# Interface edits in a nanobody modelled against citrate lyase subunit gamma

The starting design is a 112-residue nanobody (VHH) that sits against helices and adjoining loops of its target, citrate lyase subunit gamma. All structures and outcomes described here are computed, and none is measured.

Target sequence: MIEAGTHEKGDVFVSIEEGKREVIVKSKLERLYGDAIRETVEEVTRGIEAKIVVEDLGALDWVLRARLEAAIRKYGGEKI

Starting binder sequence: EVQLVESGGGLVQAGGSLRLSCVASGIGANLDYMAWYRQPPGNERDWVATILGRRTFYADSVKGRFTVSRDNAKNTLYLQMNSLEPEDTATYYCWDGFNRIWGQGTLVTVSS

Folding the sequences together gives this model.
């Protein structure tokens, strides 16, 4: 399991683990903003066949994208 | 800005093989997170294969027949397609996951 970000307010916690593609978005405001968050996660993680969990604590879009990209880089391993 | 250019498409008989290339160029170009998609005539674009760092992923329909690889020295992504079937007929697109850029596509036609 690969992780990025934190569970603090204004941040997002992202985890990636091996498995069939599954995108799970958890947010306190999920019913209000969940579709937008899922759309961003789908865009950034396109083509990754893994279980991806996003726990949003009020992160701005740029924070979400940064944490997703950090998690993706860790999941692929270090760049050579 | 990053640009992707696919090549290697063409007409091939069923059972044949073809290798597609995707050359990445421009500032920020790298091959760390790349994928192949295909769009059959009249249909939606379907995911084919992904290379992410040391990991590769394949759609079930192509496992064992297709191999994604890259040559970082040439900034080129490859898709080796073996045991081709008429159902593999499509325009094949290269995609850069971090830069979120698509190539223009290369047409592959597999005849019976």
């Amino acid at each position: 399991m690969i992780e990025a970000g934190t569970h603090e307010k204004g941040d997002v916690f992202v985890s990636i683990e091996e498995g069939k593609r599954e995108v799970i978005v958890k947010s306190k405001l999920e019913r209000l903003y969940g579709d937008a968050i899922r759309e961003t996660v789908e865009e950034v993680t396109r083509g990754i066949e893994a279980k991806i969990v996003v726990e949003d604590l009020g992160a701005l879009d740029w924070v979400l994208r940064a944490r997703l990209e950090a998690a993706i880089r860790k999941y692929g391993g270090e760049k050579i | 800005e990053v640009q992707l250019v696919e090549s290697g498409g063409g007409l091939v008989q069923a059972g044949g093989s073809l290798r597609l290339s995707c050359v990445a160029s421009g500032i920020g170009a790298n091959l760390d997170y790349m994928a192949w998609y295909r769009q059959p005539p009249g249909n939606e674009r379907d995911w084919v294969a992904t290379i992410l760092g040391r990991r590769t992923f394949y759609a079930d329909s192509v496992k064992g027949r297709f191999t994604v690889s890259r040559d970082n020295a040439k900034n080129t992504l490859y898709l080796q397609m073996n045991s081709l079937e008429p159902e593999d007929t499509a325009t094949y697109y290269c995609w850069d996951g971090f830069n979120r850029i698509w190539g223009q596509g290369t047409l592959v036609t597999v005849s019976s």

Numbering is sequential along each chain and follows no antibody scheme. In the binder's CDR1, Tyr33 hydrogen-bonds to the backbone of target Val44 and Arg46. CDR2 covers target Gly47 to Glu49 and Ile72, Tyr75 and Gly76, with its Arg55 forming a salt bridge to target Glu18. In CDR3, Phe98 rests on target Glu69, Ile72 and Arg73, while Arg100 pairs with target Glu43. Framework residues Tyr37 and Trp47 also touch the target.

Each variant is made from the template, meaning the best design so far.

## Thr50Ser and Leu52Phe

Together, Thr50Ser and Leu52Phe are strongly disfavored by the calculation. Binder Ser50 keeps threonine's hydrogen bond to the target Gly47 backbone, and Phe52 adds target Tyr75 to leucine's contacts. Binder Tyr33 switches a backbone bond from target Arg46 to Gly47, and binder Asp32 gains a salt bridge to target Arg73. These contacts do not explain the penalty.

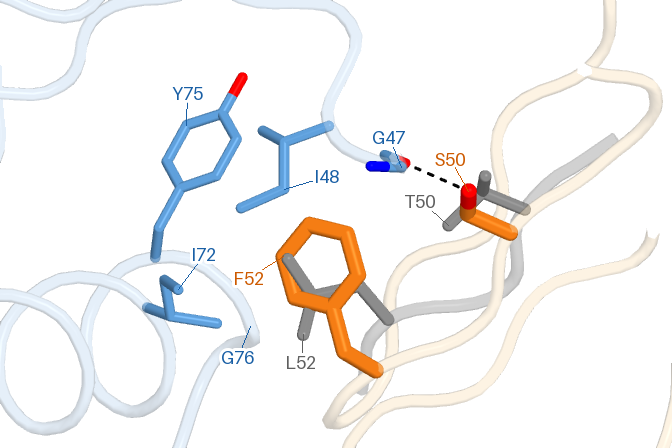
Leu52Phe and Thr50Ser beside target Gly47, Ile48, Ile72 and Tyr75, with old side chains gray, new ones orange and target residues blue. Here and below, any dashes link polar atoms that lie close in one sampled model; the text counts only contacts that most of the models share.

## Tyr33Thr, Leu52Asp, Trp95Asp and Phe98Asn

This combination is expected to hurt greatly, and the variant cannot be placed reliably. In the template, binder Tyr33, Leu52 and Phe98 all lie against target Ile72. Smaller polar or charged replacements probably strip away that hydrophobic cover.

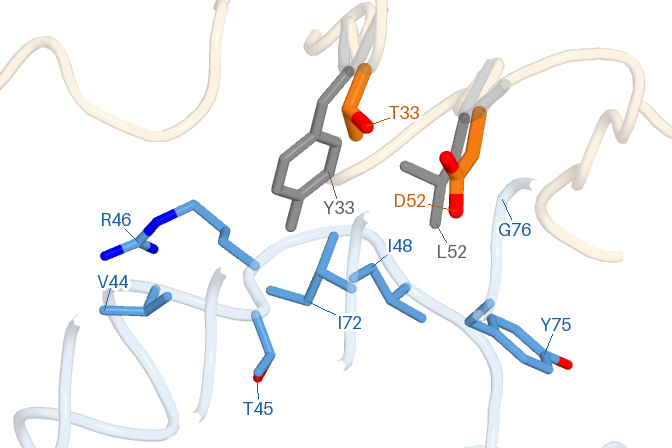
Tyr33Thr and Leu52Asp overlaid on the template's pose, near target Val44, Ile48 and Ile72.

## Leu52Asn, Gly53Asp, Phe57His and Trp95Pro

The calculation strongly disfavors these edits and finds no dependable binding mode. Binder Leu52 normally meets target Ile48 and Ile72, and binder Phe57 meets target Glu49. Greater polarity may weaken this packing, and proline may distort the base of CDR3.

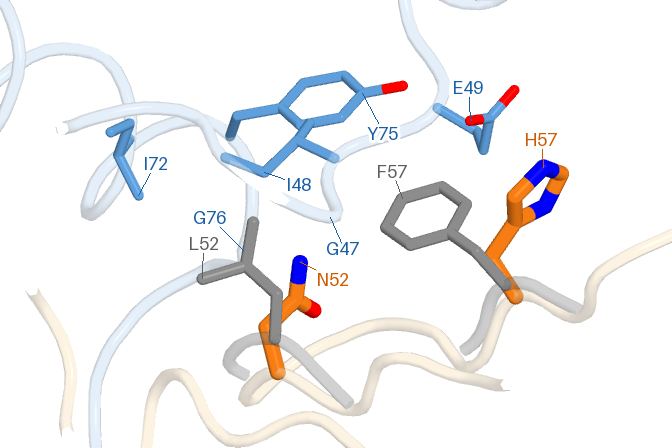
Leu52Asn and Phe57His overlaid on the template's pose, near target Ile48, Glu49 and Ile72.

## Asn30Tyr and Tyr33Glu

Pairing Asn30Tyr with Tyr33Glu is expected to hurt severely, leaving the binder's position uncertain. Binder Asn30 has no stable contact to lose, whereas the Tyr33 ring lies on target Ile48 and Ile72. A carboxylate would plausibly be costly to bury there.

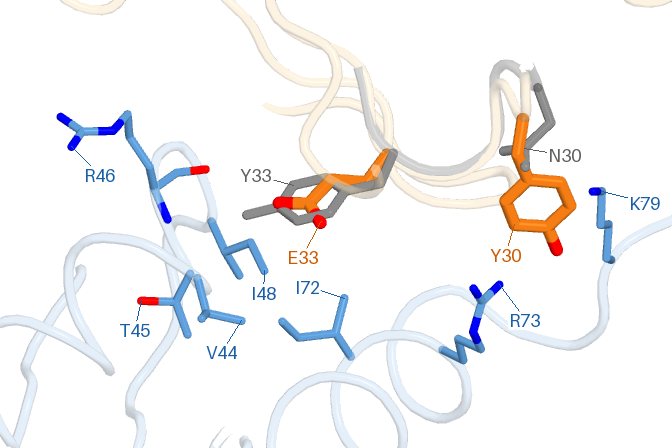
Tyr33Glu and Asn30Tyr overlaid on the template's pose, near target Ile48, Ile72 and Arg73.

## Tyr33Val, Arg55Trp, Phe57Tyr and Gly97Tyr

This variant is heavily disfavored and yields no trustworthy complex. Tryptophan cannot reproduce the salt bridge from binder Arg55 to target Glu18, nor can valine supply the side-chain hydrogen bonds of binder Tyr33. Either loss may matter, as may the added bulk elsewhere.

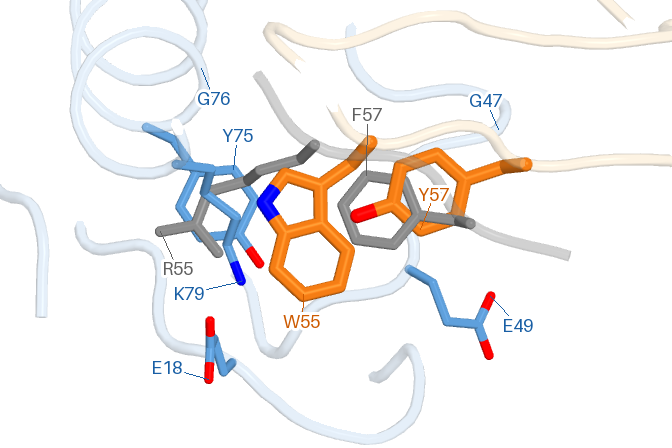
Phe57Tyr and Arg55Trp with target Glu18, Glu49 and Tyr75.

## Gly53Leu, Arg55Ile, Phe57Lys and Phe98Asn

As a group, these edits are expected to hurt substantially. The binder shifts, and its Lys57 leaves target Glu49 to take over the Glu18 salt bridge. Binder Leu53 gains contact with target Arg73 and Gly76, but Asn98 loses phenylalanine's hold on the target helix. The new contacts apparently cannot offset the lost aromatic packing.

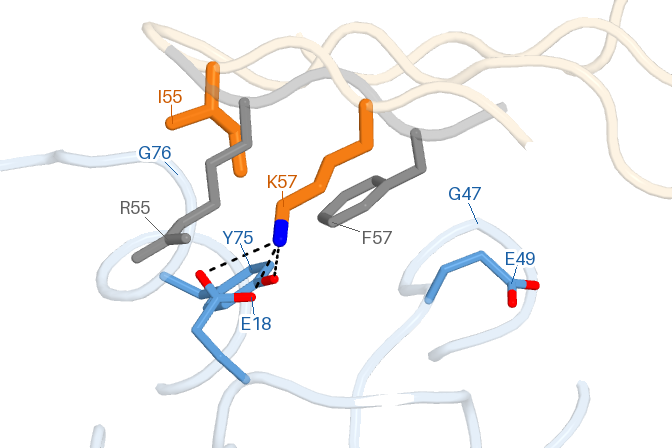
Arg55Ile and Phe57Lys with target Glu18, Glu49 and Tyr75.

## Tyr33Asn and Gly97Ser

Tyr33Asn with Gly97Ser is favored by the calculation, and both edits enter the template. Binder Asn33 gives up tyrosine's hydrogen bonds and packing and only grazes target Ile72. Binder Ser97, like the glycine before it, has no persistent target contact. The contacts leave the gain unexplained, but the tyrosine is evidently dispensable here.

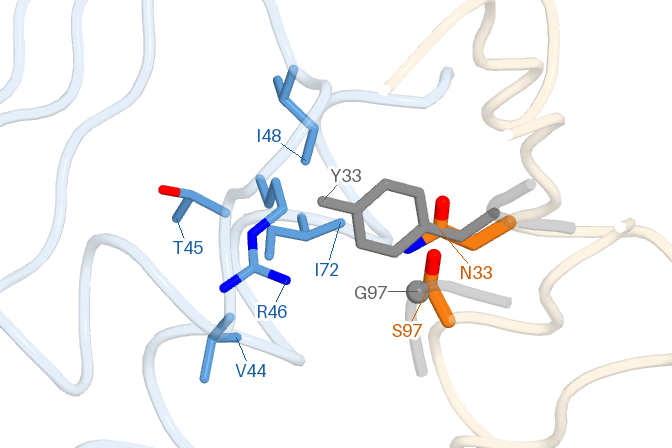
Tyr33Asn and Gly97Ser with target Val44, Arg46, Ile48 and Ile72.

## Leu52Met, Arg54His, Arg55Ile and Phe57Ile

These CDR2 edits are strongly disfavored against the new template, and no reliable placement emerges. Isoleucine at binder position 55 cannot pair with target Glu18, and position 57 loses the ring that covers target Ile48 and Glu49. Both losses plausibly contribute.

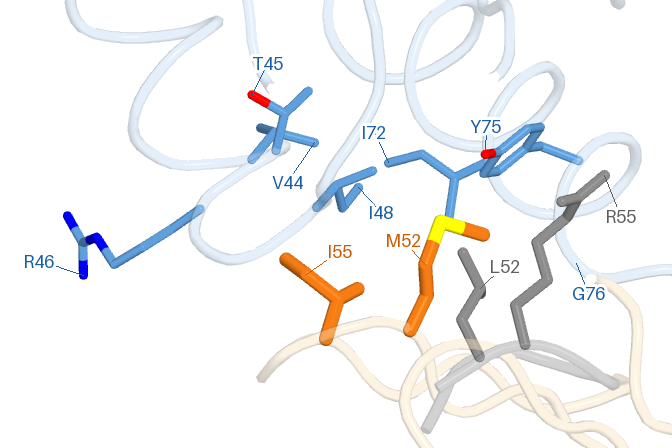
Leu52Met and Arg55Ile with target Ile48, Ile72 and Tyr75.

## Asp32Trp, Arg54Tyr, Phe98Asp and Arg100Thr

This set is expected to hurt. Binder Trp32 gains packing along target Gly76 to Glu78, and Tyr54 preserves the backbone bond to target Gly76. However, binder Asp98 trades broad aromatic contact for a salt bridge to target Arg73, and Thr100 loses the bridge to target Glu43. The CDR3 losses may outweigh the gains.

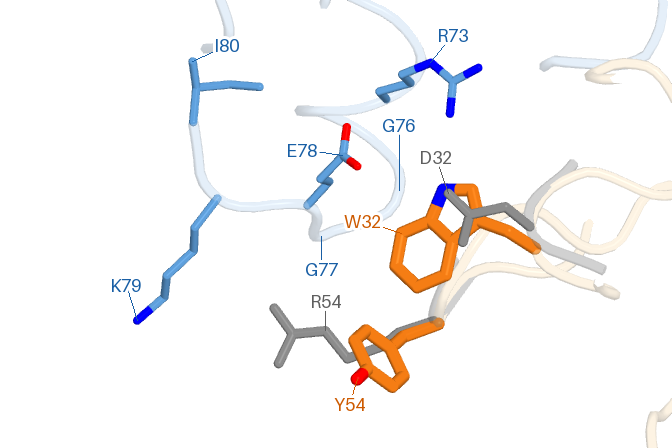
Arg54Tyr and Asp32Trp with target Arg73, Gly76, Gly77 and Glu78.

## Asn30Ser, Asn33Tyr, Arg54Lys and Phe57Tyr

The calculation disfavors this variant by a wide margin. The binder's restored Tyr33 again covers target Ile48 and Ile72, and Tyr57 keeps phenylalanine's contacts while adding target Gly47. Yet binder Lys54 and Thr50 lack the template's hydrogen bonds to the backbone of target Gly76 and Gly47, respectively, suggesting that CDR2 sits less well.

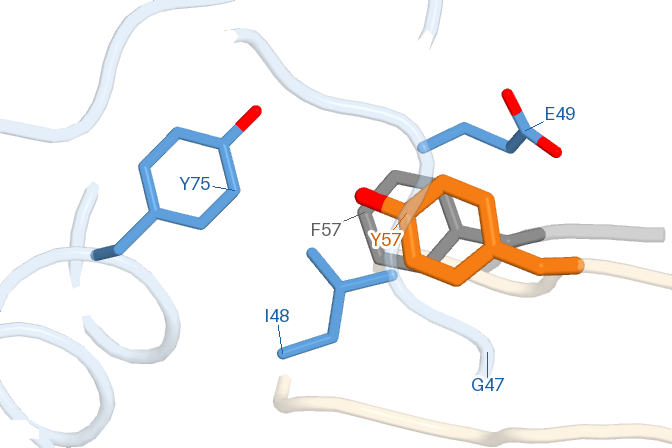
Phe57Tyr with target Gly47, Ile48, Glu49 and Tyr75.

## Asp32Lys

On its own, Asp32Lys is expected to help, and it is carried forward. Binder Asp32 only brushes target Arg73, and the lysine makes similarly light contact with target Glu78. A positive charge may suit that acidic neighbor, although no salt bridge appears. The gain comes despite loss of the backbone bond between binder Arg54 and target Gly76.

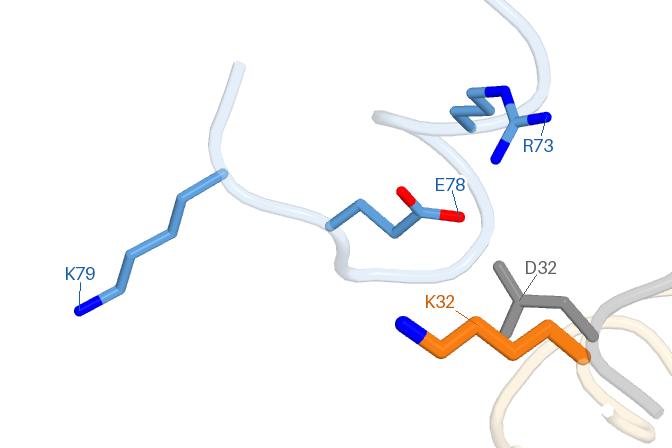
Asp32Lys with target Arg73, Glu78 and Lys79.

## Arg55Lys

Arg55Lys is about neutral in the calculation, so the template keeps arginine. Binder Lys55 retains the salt bridge to target Glu18 and the packing against target Tyr75, but drops arginine's hydrogen bonds to that tyrosine. Charge and reach therefore seem to matter more than those bonds.

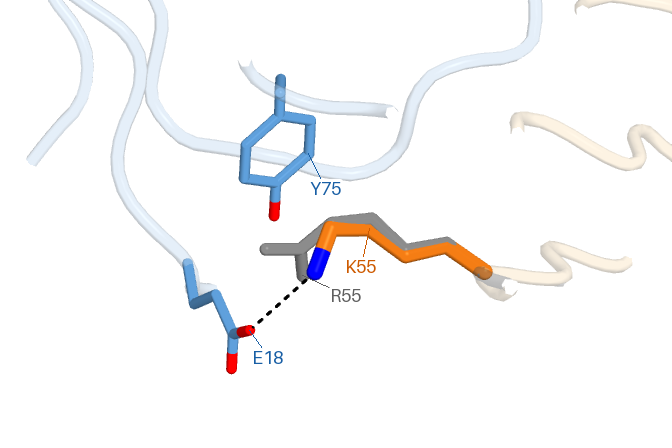
Arg55Lys with target Glu18 and Tyr75.

## Leu31Ile, Thr50Leu, Gly53Leu and Thr56Arg

The calculation favors this combination, which becomes the template. Binder Leu50 exchanges threonine's hydrogen bond for packing against target Gly47 and Ile48, and binder Leu53 reaches target Glu78. Binder Asn33 now hydrogen-bonds to that glutamate, and Arg54 regains its backbone bond to target Gly76, although binder Leu52 leaves target Ile48. Binder Ile31 and Arg56 make no lasting target contact, so the new leucines are the likelier contributors, though neither is tested alone.

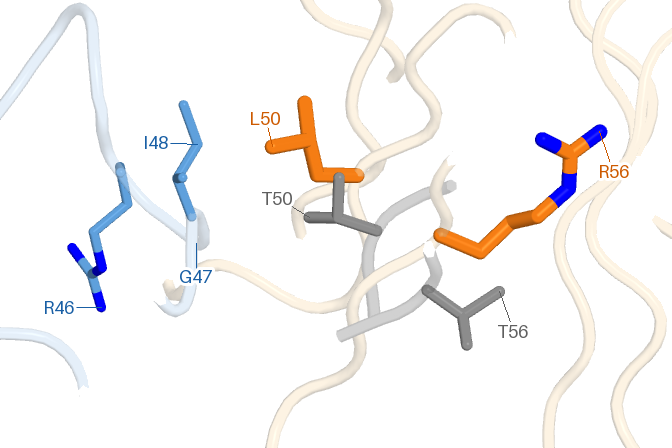
Thr50Leu and Thr56Arg with target Arg46, Gly47 and Ile48.

## Leu53Phe and Phe57Leu

Leu53Phe with Phe57Leu is expected to hurt greatly, and the binding geometry becomes uncertain. A ring at binder position 53 may crowd target Glu78, while leucine at position 57 may cover target Gly47 to Glu49 less well than phenylalanine does.

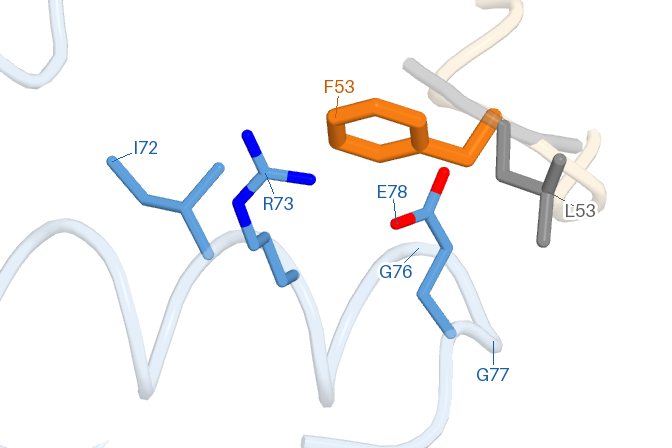
Leu53Phe with target Arg73, Gly76 and Glu78.

## Leu50Val, Leu53Val, Arg54Tyr and Arg55Lys

Taken together, these edits are strongly disfavored. Binder Val50 no longer reaches target Ile48, although Val53 still touches target Glu78 and Tyr54 adds contact with target Gly77. Binder Lys55 keeps its salt bridge but loses the hydrogen bonds to target Tyr75 and contact with Gly76. Because Arg55Lys alone is about neutral on an earlier template, the cost probably involves the other edits, perhaps the shortening at position 50.

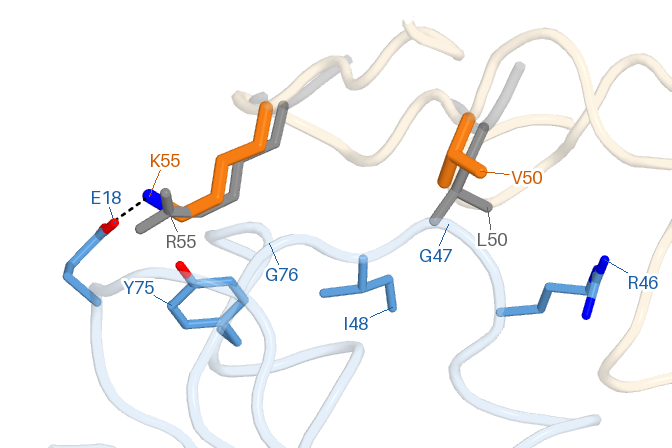
Arg55Lys and Leu50Val with target Glu18, Gly47, Ile48 and Tyr75.

## Phe57Ile

Phe57Ile alone is expected to hurt severely, and the variant has no well-defined place on the target. In the template, binder Phe57 spans target Gly47, Ile48 and Glu49. Isoleucine is also hydrophobic, so the ring's size and flat face probably matter against this loop.

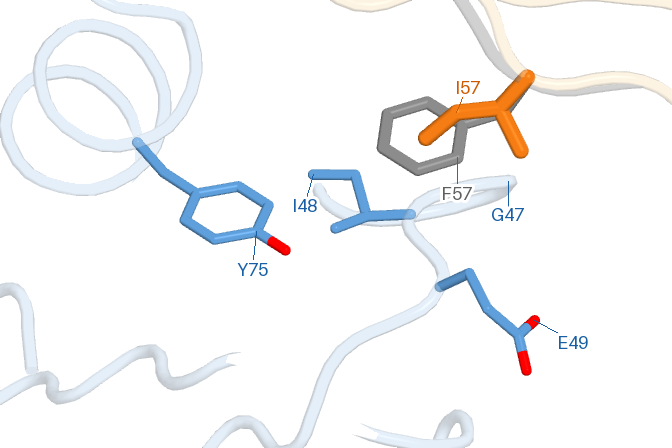
Phe57Ile overlaid on the template's pose, near target Gly47, Ile48 and Glu49.

## The final design and what the target favors

The best design carries Leu31Ile, Asp32Lys, Tyr33Asn, Thr50Leu, Gly53Leu, Thr56Arg and Gly97Ser. The calculation favors it strongly over the start and predicts its interface with confidence.

Final binder sequence: EVQLVESGGGLVQAGGSLRLSCVASGIGANIKNMAWYRQPPGNERDWVALILLRRRFYADSVKGRFTVSRDNAKNTLYLQMNSLEPEDTATYYCWDSFNRIWGQGTLVTVSS

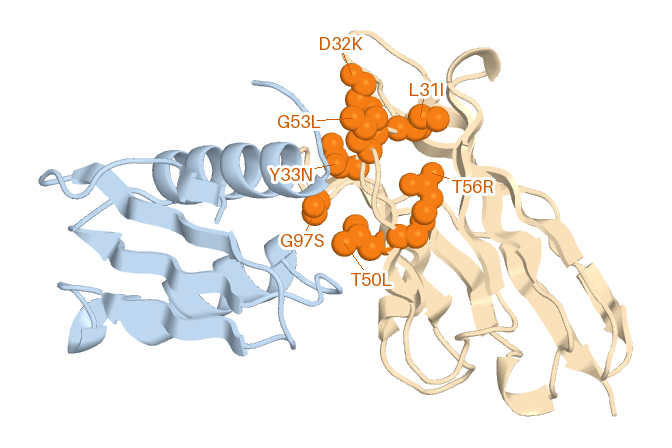
The final complex, with the target pale blue, the binder pale orange and side chains that differ from the start as orange spheres.

The predictions favor hydrophobic cover over the target's Gly47 to Glu49 loop and the helix around Ile72. Binder Phe57 and Leu50 cover the loop, while binder Leu52 and Phe98 cover the helix. The case for Phe57 is the most direct, since the other positions are changed only in combinations.

Around this core, the predictions favor a long cationic side chain, arginine or lysine, at binder position 55 facing target Glu18. The best design also keeps its Arg100 opposite target Glu43. Near target Glu78, lysine is preferred to aspartate at binder position 32, with binder Asn33 supplying a hydrogen bond and Leu53 adding packing.

The changes to avoid are replacing binder Phe57 and making combinations that alter Leu52, put polar residues at position 98 or remove the charge at position 55. Extra contacts alone are a poor guide, as several variants gain them and are still predicted to bind less well.